The starting design was a 65-residue helical minibinder set against the PTS system mannose-specific EIIBCA component from Candidatus Cloacimonadota.

Target sequence: MNRLIEPELVKIVNSFDSKNDCLAYMVGLLAESGCLNKPDRFLAAVKGREEIMSTGIGKGVALPHARDLTVNALKMAVCVIRQPLDFMSVDNLPVQLVFMIAVPQDLNKEYMKILRILAEYLRDNDRRQNLINARDEEELYNEVQHIEETMFNALTI

Starting binder: SPLPFIIFLKYEISEAAKPVEDPKVKKAYEDLVKKIEKMPDTEEDLSIVLKDMSDIQDLNDKEDQ

Computed backbone of the complex, before any changes:
């Protein structure tokens, strides 16, 4: 388990009934990858972070995350949602692109590097649209691999 | 508008500074938070924030050596 993003962590979903359903789904993906010792605790931590201020950061993007003792590896799940979801985003726009980040307690520096790289990538409208408009999960995963290569280089220094 | 992104980054940077033990790195993050509070929220401001984050991350890497 030496990759931030695995193919099983990259999904296209037609819709979710609620923000909380989306969060639970994505925690389930991370749990299946083996990086969560206590998935229910991680989900509670993610929800707790959302309650402070939505991670819907605008332009259809959300970055739900938590740093917790029970996360045993740094992992990211990516979900494209066909039907835009109300995520209570700061710009009041619905979300179609969600990156969920599971952060071990001691990897704060690595988390901040990932955050900067995602922010740099996702500020570009064409890049956001390439991800949102991916035809299937294989195409989405290939697009995400560009981001992961940048992150891998930054994290190995 | 980059304002939602900047607001999000401000919060995350502020929280990231709390566990930092190296006083140079901690102060650099705290100074960035104060700088962001004064920004008029343009695309140029987002570029500045991302560059400053990169510089602090470089500082943090060197202090760990």

All structures and outcomes here were computed, and no affinity was measured.

The binder sat on two of its helices. Helix 1 laid P4, F5, I7, F8 and Y11 across a largely hydrophobic patch around target M53 and I57, while its E12 reached target R49, H65 and Y111. Helix 3 ran along a basic target helix bearing K109, K113, R116 and R123, with salt bridges from binder E43 at one end and binder D61 and D64 at the other. Each round edited the baseline, meaning the best design so far.

## Round 1: L50R

Versus the baseline, L50R was predicted to bind far worse. The leucine, midway along helix 3, had rested against target R116, A119, E120 and R123. The variant could not be placed reliably, so its contacts were unknown, but a long cation between two target arginines probably brought repulsion and crowding.

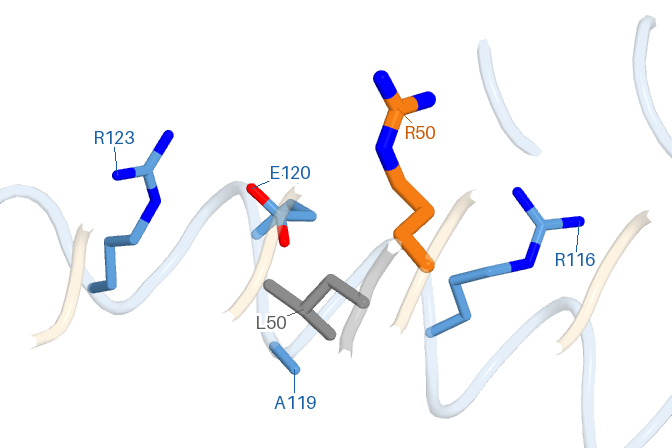
L50R, with the old side chain in gray, the new one in orange, and target R116, A119, E120 and R123 in blue. In every panel, a dashed line is a polar contact in that particular model; only those that persist from model to model count as bonds in the text.

## Round 2: S47D

As a result of S47D, predicted affinity held. On helix 3, the serine's hydrogen bond to target R123 became a salt bridge, while binder L50 lost touch with target A119. The ion pair may only have repaid the cost of desolvating it, and the serine stayed.

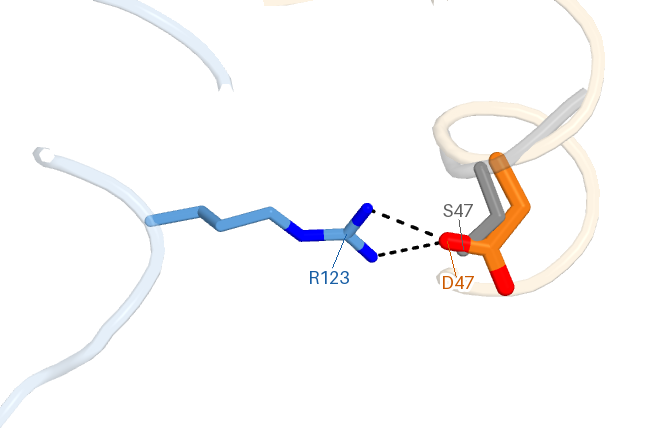
S47D beside target R123.

## Round 3: K24E

The K24E edit was neutral for modelled binding. Neither side chain at this helix 2 position made a lasting contact with the target, which presumably explained why a full charge reversal mattered so little.

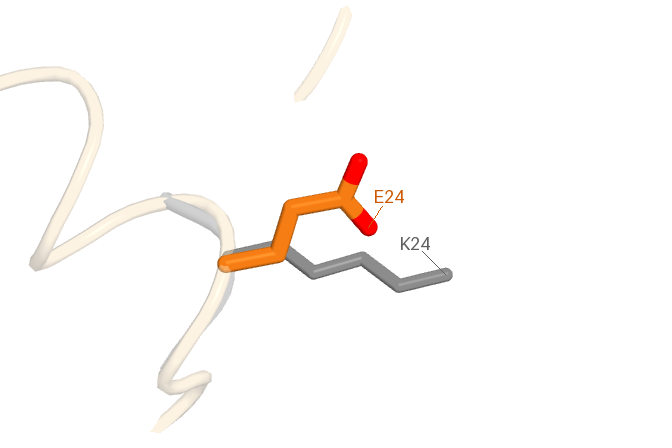
K24E, with no target residue near enough to draw.

## Round 4: S54K

What S54K did to predicted binding was improve it. Both serine and lysine lay against target R116 from helix 3, and binder L50 gave up contact with target R116 and R123, so the contacts offered no clear explanation. Perhaps the longer side chain covered the arginine better despite their like charges. S54K entered the baseline.

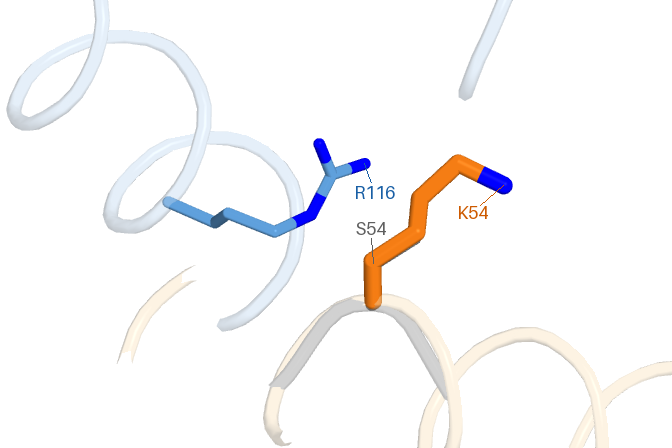
S54K next to target R116.

## Round 5: P4Y

The short version for P4Y: likely no change in computed binding. Near the start of helix 1, tyrosine kept the proline's contacts with target V90 and D91 but lost target I57. Binder L50 regained target R116 and R123 as binder F5 left the latter. These exchanges apparently balanced out, and the proline remained.

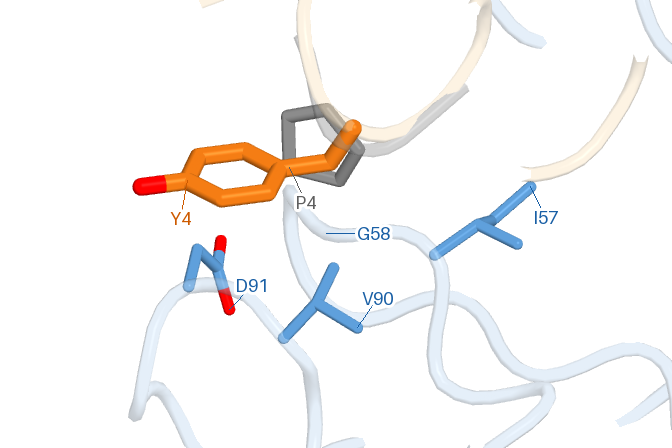
P4Y among target I57, G58, V90 and D91.

## Round 6: K54E

Against the baseline, K54E was predicted to bind about equally well. Glutamate leaned on target R116 as lysine had, without forming a salt bridge. Since opposite charges did similarly, the advantage over serine seemed to come from side-chain length. The baseline kept K54.

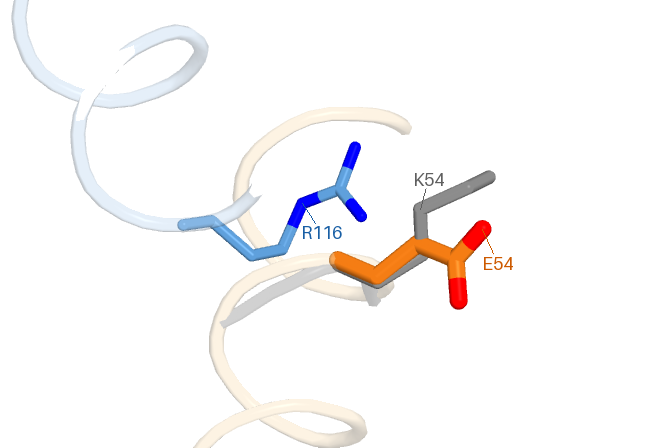
K54E alongside target R116.

## Round 7: E12L

With E12L, predicted affinity fell sharply. From helix 1, the glutamate had made a salt bridge to target R49 and hydrogen bonds to target H65 and Y111. Leucine touched target Y111, M112 and L115 but could replace none of those bonds, and binder L9 slipped off target L115. The target's polar groups were probably left covered without a partner.

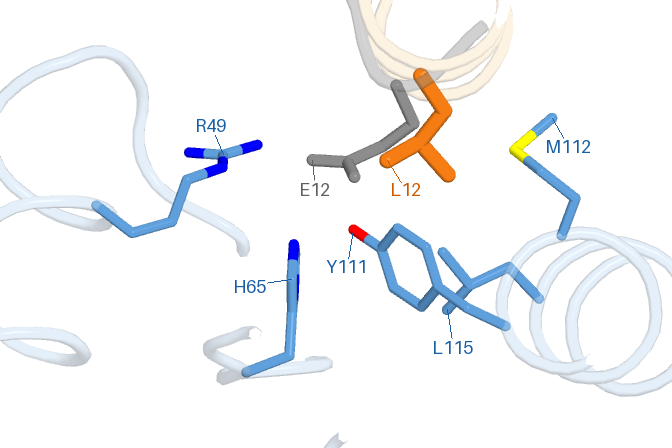
E12L amid target R49, H65, Y111, M112 and L115.

## Round 8: P19I

The P19I edit helped modelled binding. At the far end of helix 1, proline had only grazed target R67 and N108, whereas isoleucine settled against both. Binder E12 also added packing against target Y111, though the backbone of binder A16 lost its hydrogen bond to target N108. Better reach was a plausible cause, as was relieving the helix of a proline. P19I was carried forward with S54K.

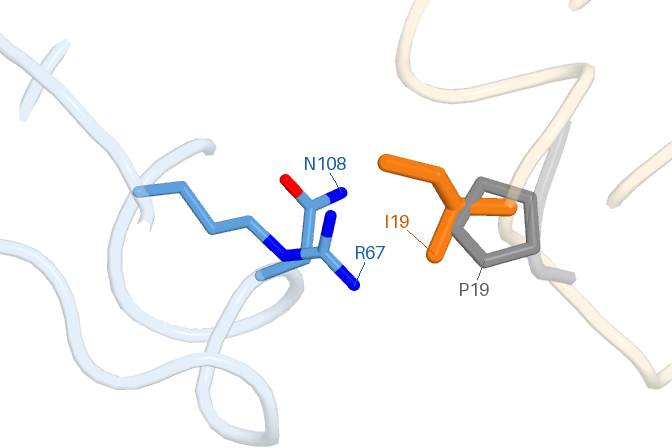
P19I facing target R67 and N108.

## Round 9: F5Y

F5Y did essentially nothing to predicted binding. On helix 1, tyrosine retained the ring's contacts with target I57, L122 and R123 and added target G58 and A119. It also hydrogen-bonded to the backbone of target L122, and its own backbone paired with that of target I57. The longer set of contacts brought no evident benefit, perhaps because the hydroxyl had to shed water, and F5 stayed.

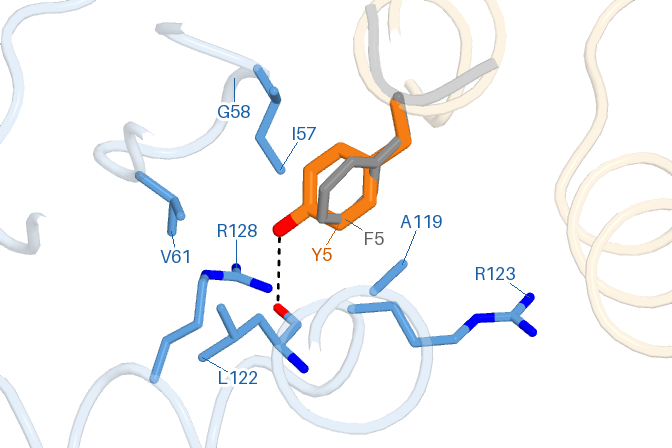
F5Y with target I57, G58, A119, L122 and R123 nearby.

## Round 10: L46F

In short, L46F was expected to leave binding unchanged. The helix 3 leucine had touched target R123, and phenylalanine reached target A119 as well. Meanwhile binder F5 traded target L122 and R123 for L63, so the larger ring may simply have redistributed the packing. It was not kept.

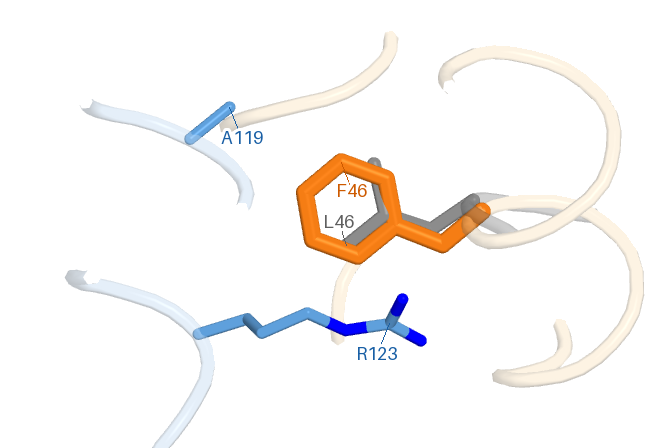
L46F against target A119 and R123.

## Round 11: E12P

Compared with the baseline, E12P was predicted to bind worse. Proline still touched target Y111 and L115, but the bonds to target R49, H65 and Y111 vanished, and binder Y11 came away from target M53. This again pointed to the missing carboxylate. Why a helix-straining proline cost less than leucine had was unclear, though binder Y29 did pick up target M112.

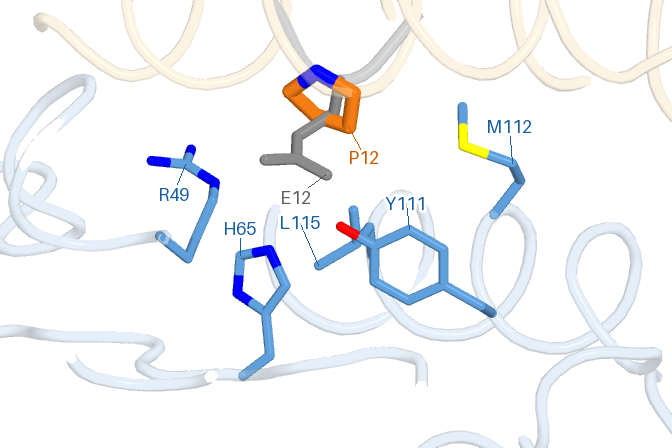
E12P near target R49, H65, Y111, M112 and L115.

## Round 12: F8Y

After F8Y, computed affinity held steady. The helix 1 ring stayed against target T55, I57, L63 and L115, while its packing on target H65 gave way to hydrogen bonds with that histidine and target Y111. The pocket's polar edge seemed to accommodate a hydroxyl without rewarding it, and the baseline retained F8.

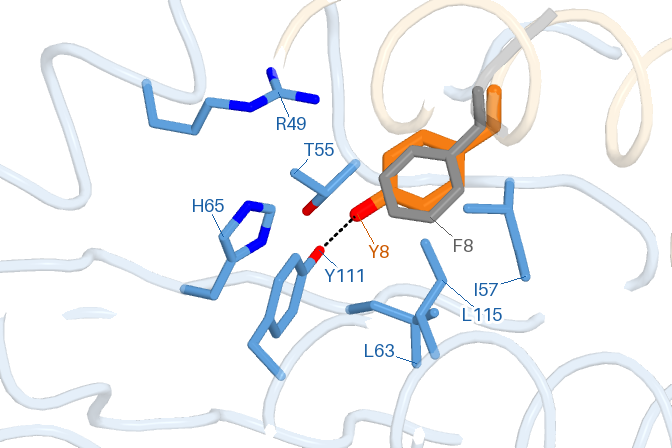
F8Y surrounded by target T55, I57, L63, H65, Y111 and L115.

## Round 13: I13Y

The I13Y edit hurt predicted binding. On helix 1, isoleucine had only brushed target M112, and tyrosine made fuller contact. However, binder F5 lost target L122 and R123, and binder I19 lost target R67. Losses at both ends suggested that the bulky ring had shifted how the helix sat.

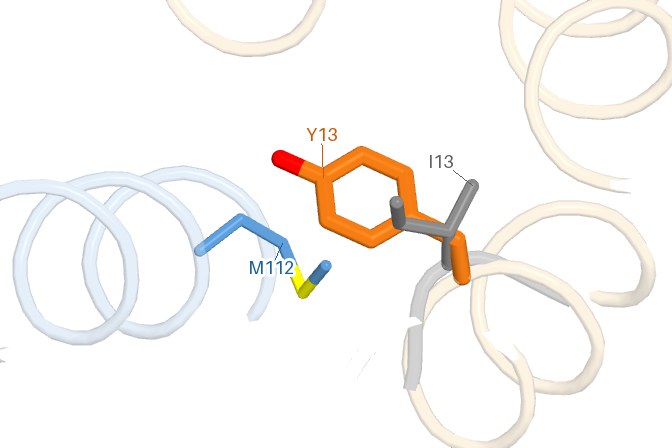
I13Y beside target M112.

## Round 14: E12W

What E12W did to modelled binding was reduce it greatly. The indole lay against target H65, Y111, M112 and L115 but made none of the glutamate's polar bonds, while binder P4 and I19 lost target I57 and R67, respectively. Bulk may have added to the damage, but the common thread with leucine and proline was the loss of the acid.

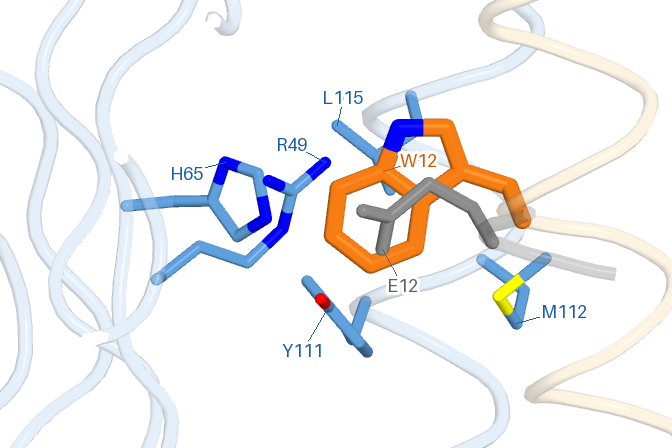
E12W among target R49, H65, Y111, M112 and L115.

## Round 15: L50A

The short version for L50A: probably no change in predicted binding. Alanine kept only target E120 from the leucine's contacts, giving up R116 and A119, and binder F5 shifted toward target L63 and L118. The leucine's packing thus looked dispensable, implying that arginine had failed here through its own charge or size. L50 remained.

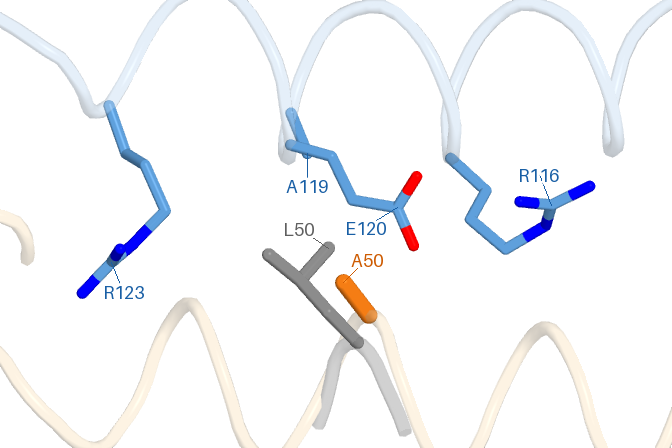
L50A opposite target R116, A119, E120 and R123.

## Round 16: S47D

Versus a baseline now carrying S54K/P19I, S47D was again predicted to bind about as well. Aspartate once more turned the hydrogen bond with target R123 into a salt bridge, and target A119 exchanged contact with binder L50 for binder L9. Either small polar partner appeared to satisfy the arginine, and the edit was left out.

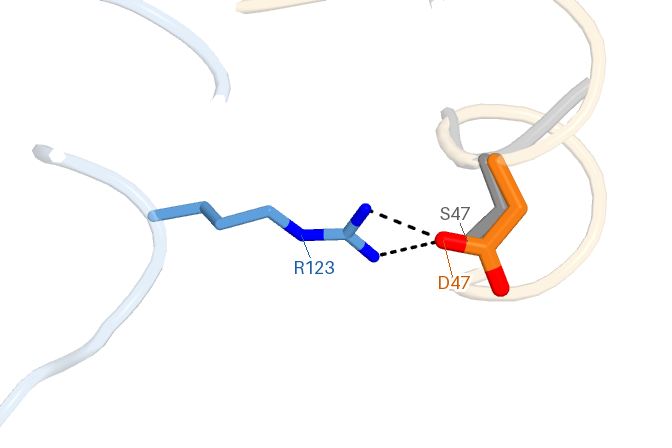
S47D next to target R123.

## Round 17: F8I

With F8I, expected affinity stayed about level. Isoleucine held target T55 and I57 but no longer reached L63, H65 or L115. New contacts from binder P4 to target G58 and from binder L9 to target A119 may have compensated. An aromatic ring seemed optional here, though the baseline kept it.

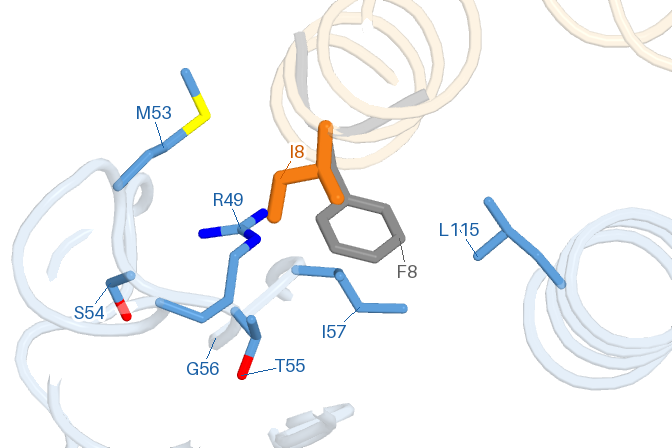
F8I near target R49, M53, T55, I57 and L115.

## Round 18: Q57L

The Q57L edit helped predicted binding. On helix 3, glutamine had touched target K113 and R116 and hydrogen-bonded to that arginine and the backbone of target M112. Leucine gave up those bonds and nestled against target M112 and K113. A helix-friendly hydrophobe probably suited the methionine and the lysine's aliphatic stem better than an amide that was costly to desolvate. Q57L joined the baseline.

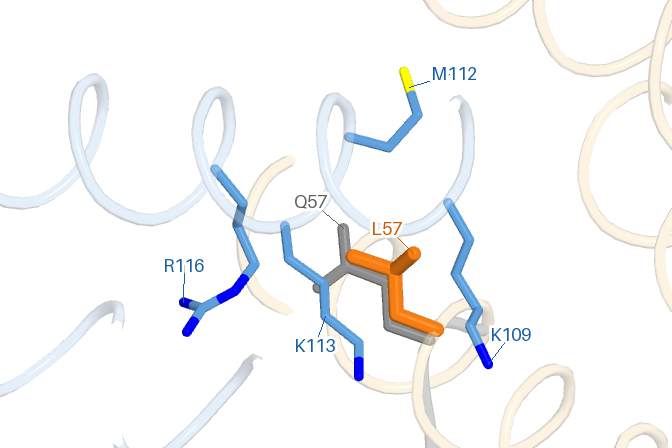
Q57L with target K109, M112, K113 and R116.

## The final design and what the target favored

The best design was P19I/S54K/Q57L, which was predicted to bind far better than the start.

Final binder: SPLPFIIFLKYEISEAAKIVEDPKVKKAYEDLVKKIEKMPDTEEDLSIVLKDMKDILDLNDKEDQ

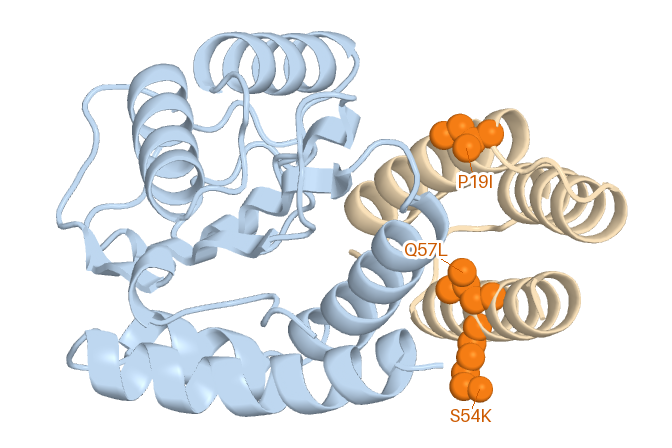
The final complex, with the target in pale blue, the binder in pale orange and the side chains changed by P19I/S54K/Q57L as orange spheres.

The predictions most clearly favored glutamate at binder position 12, bonded to target R49, H65 and Y111. Around it, binder P4, F5, I7, F8, L9 and Y11 supplied hydrophobic packing, with tyrosine tolerated at 4, 5 and 8, and isoleucine at 8 too. At binder position 19, isoleucine was preferred to proline against target R67 and N108.

On helix 3, the predictions favored leucine at 57 against target M112 and K113, and a long side chain of either charge at 54 over target R116. Binder position 50 accepted leucine or alanine, 46 leucine or phenylalanine, and 47 serine or aspartate. Binder E43, D61 and D64 paired with the target's basic residues, although no edit tested their worth.

The predictions argued against replacing binder E12 with a nonpolar residue, putting arginine at 50, or putting a bulky tyrosine at 13. Extra hydrogen bonds and salt bridges earned little by themselves. The best modelled binding came from preserving the polar network around binder E12 while fitting aliphatic side chains to the surface nearby.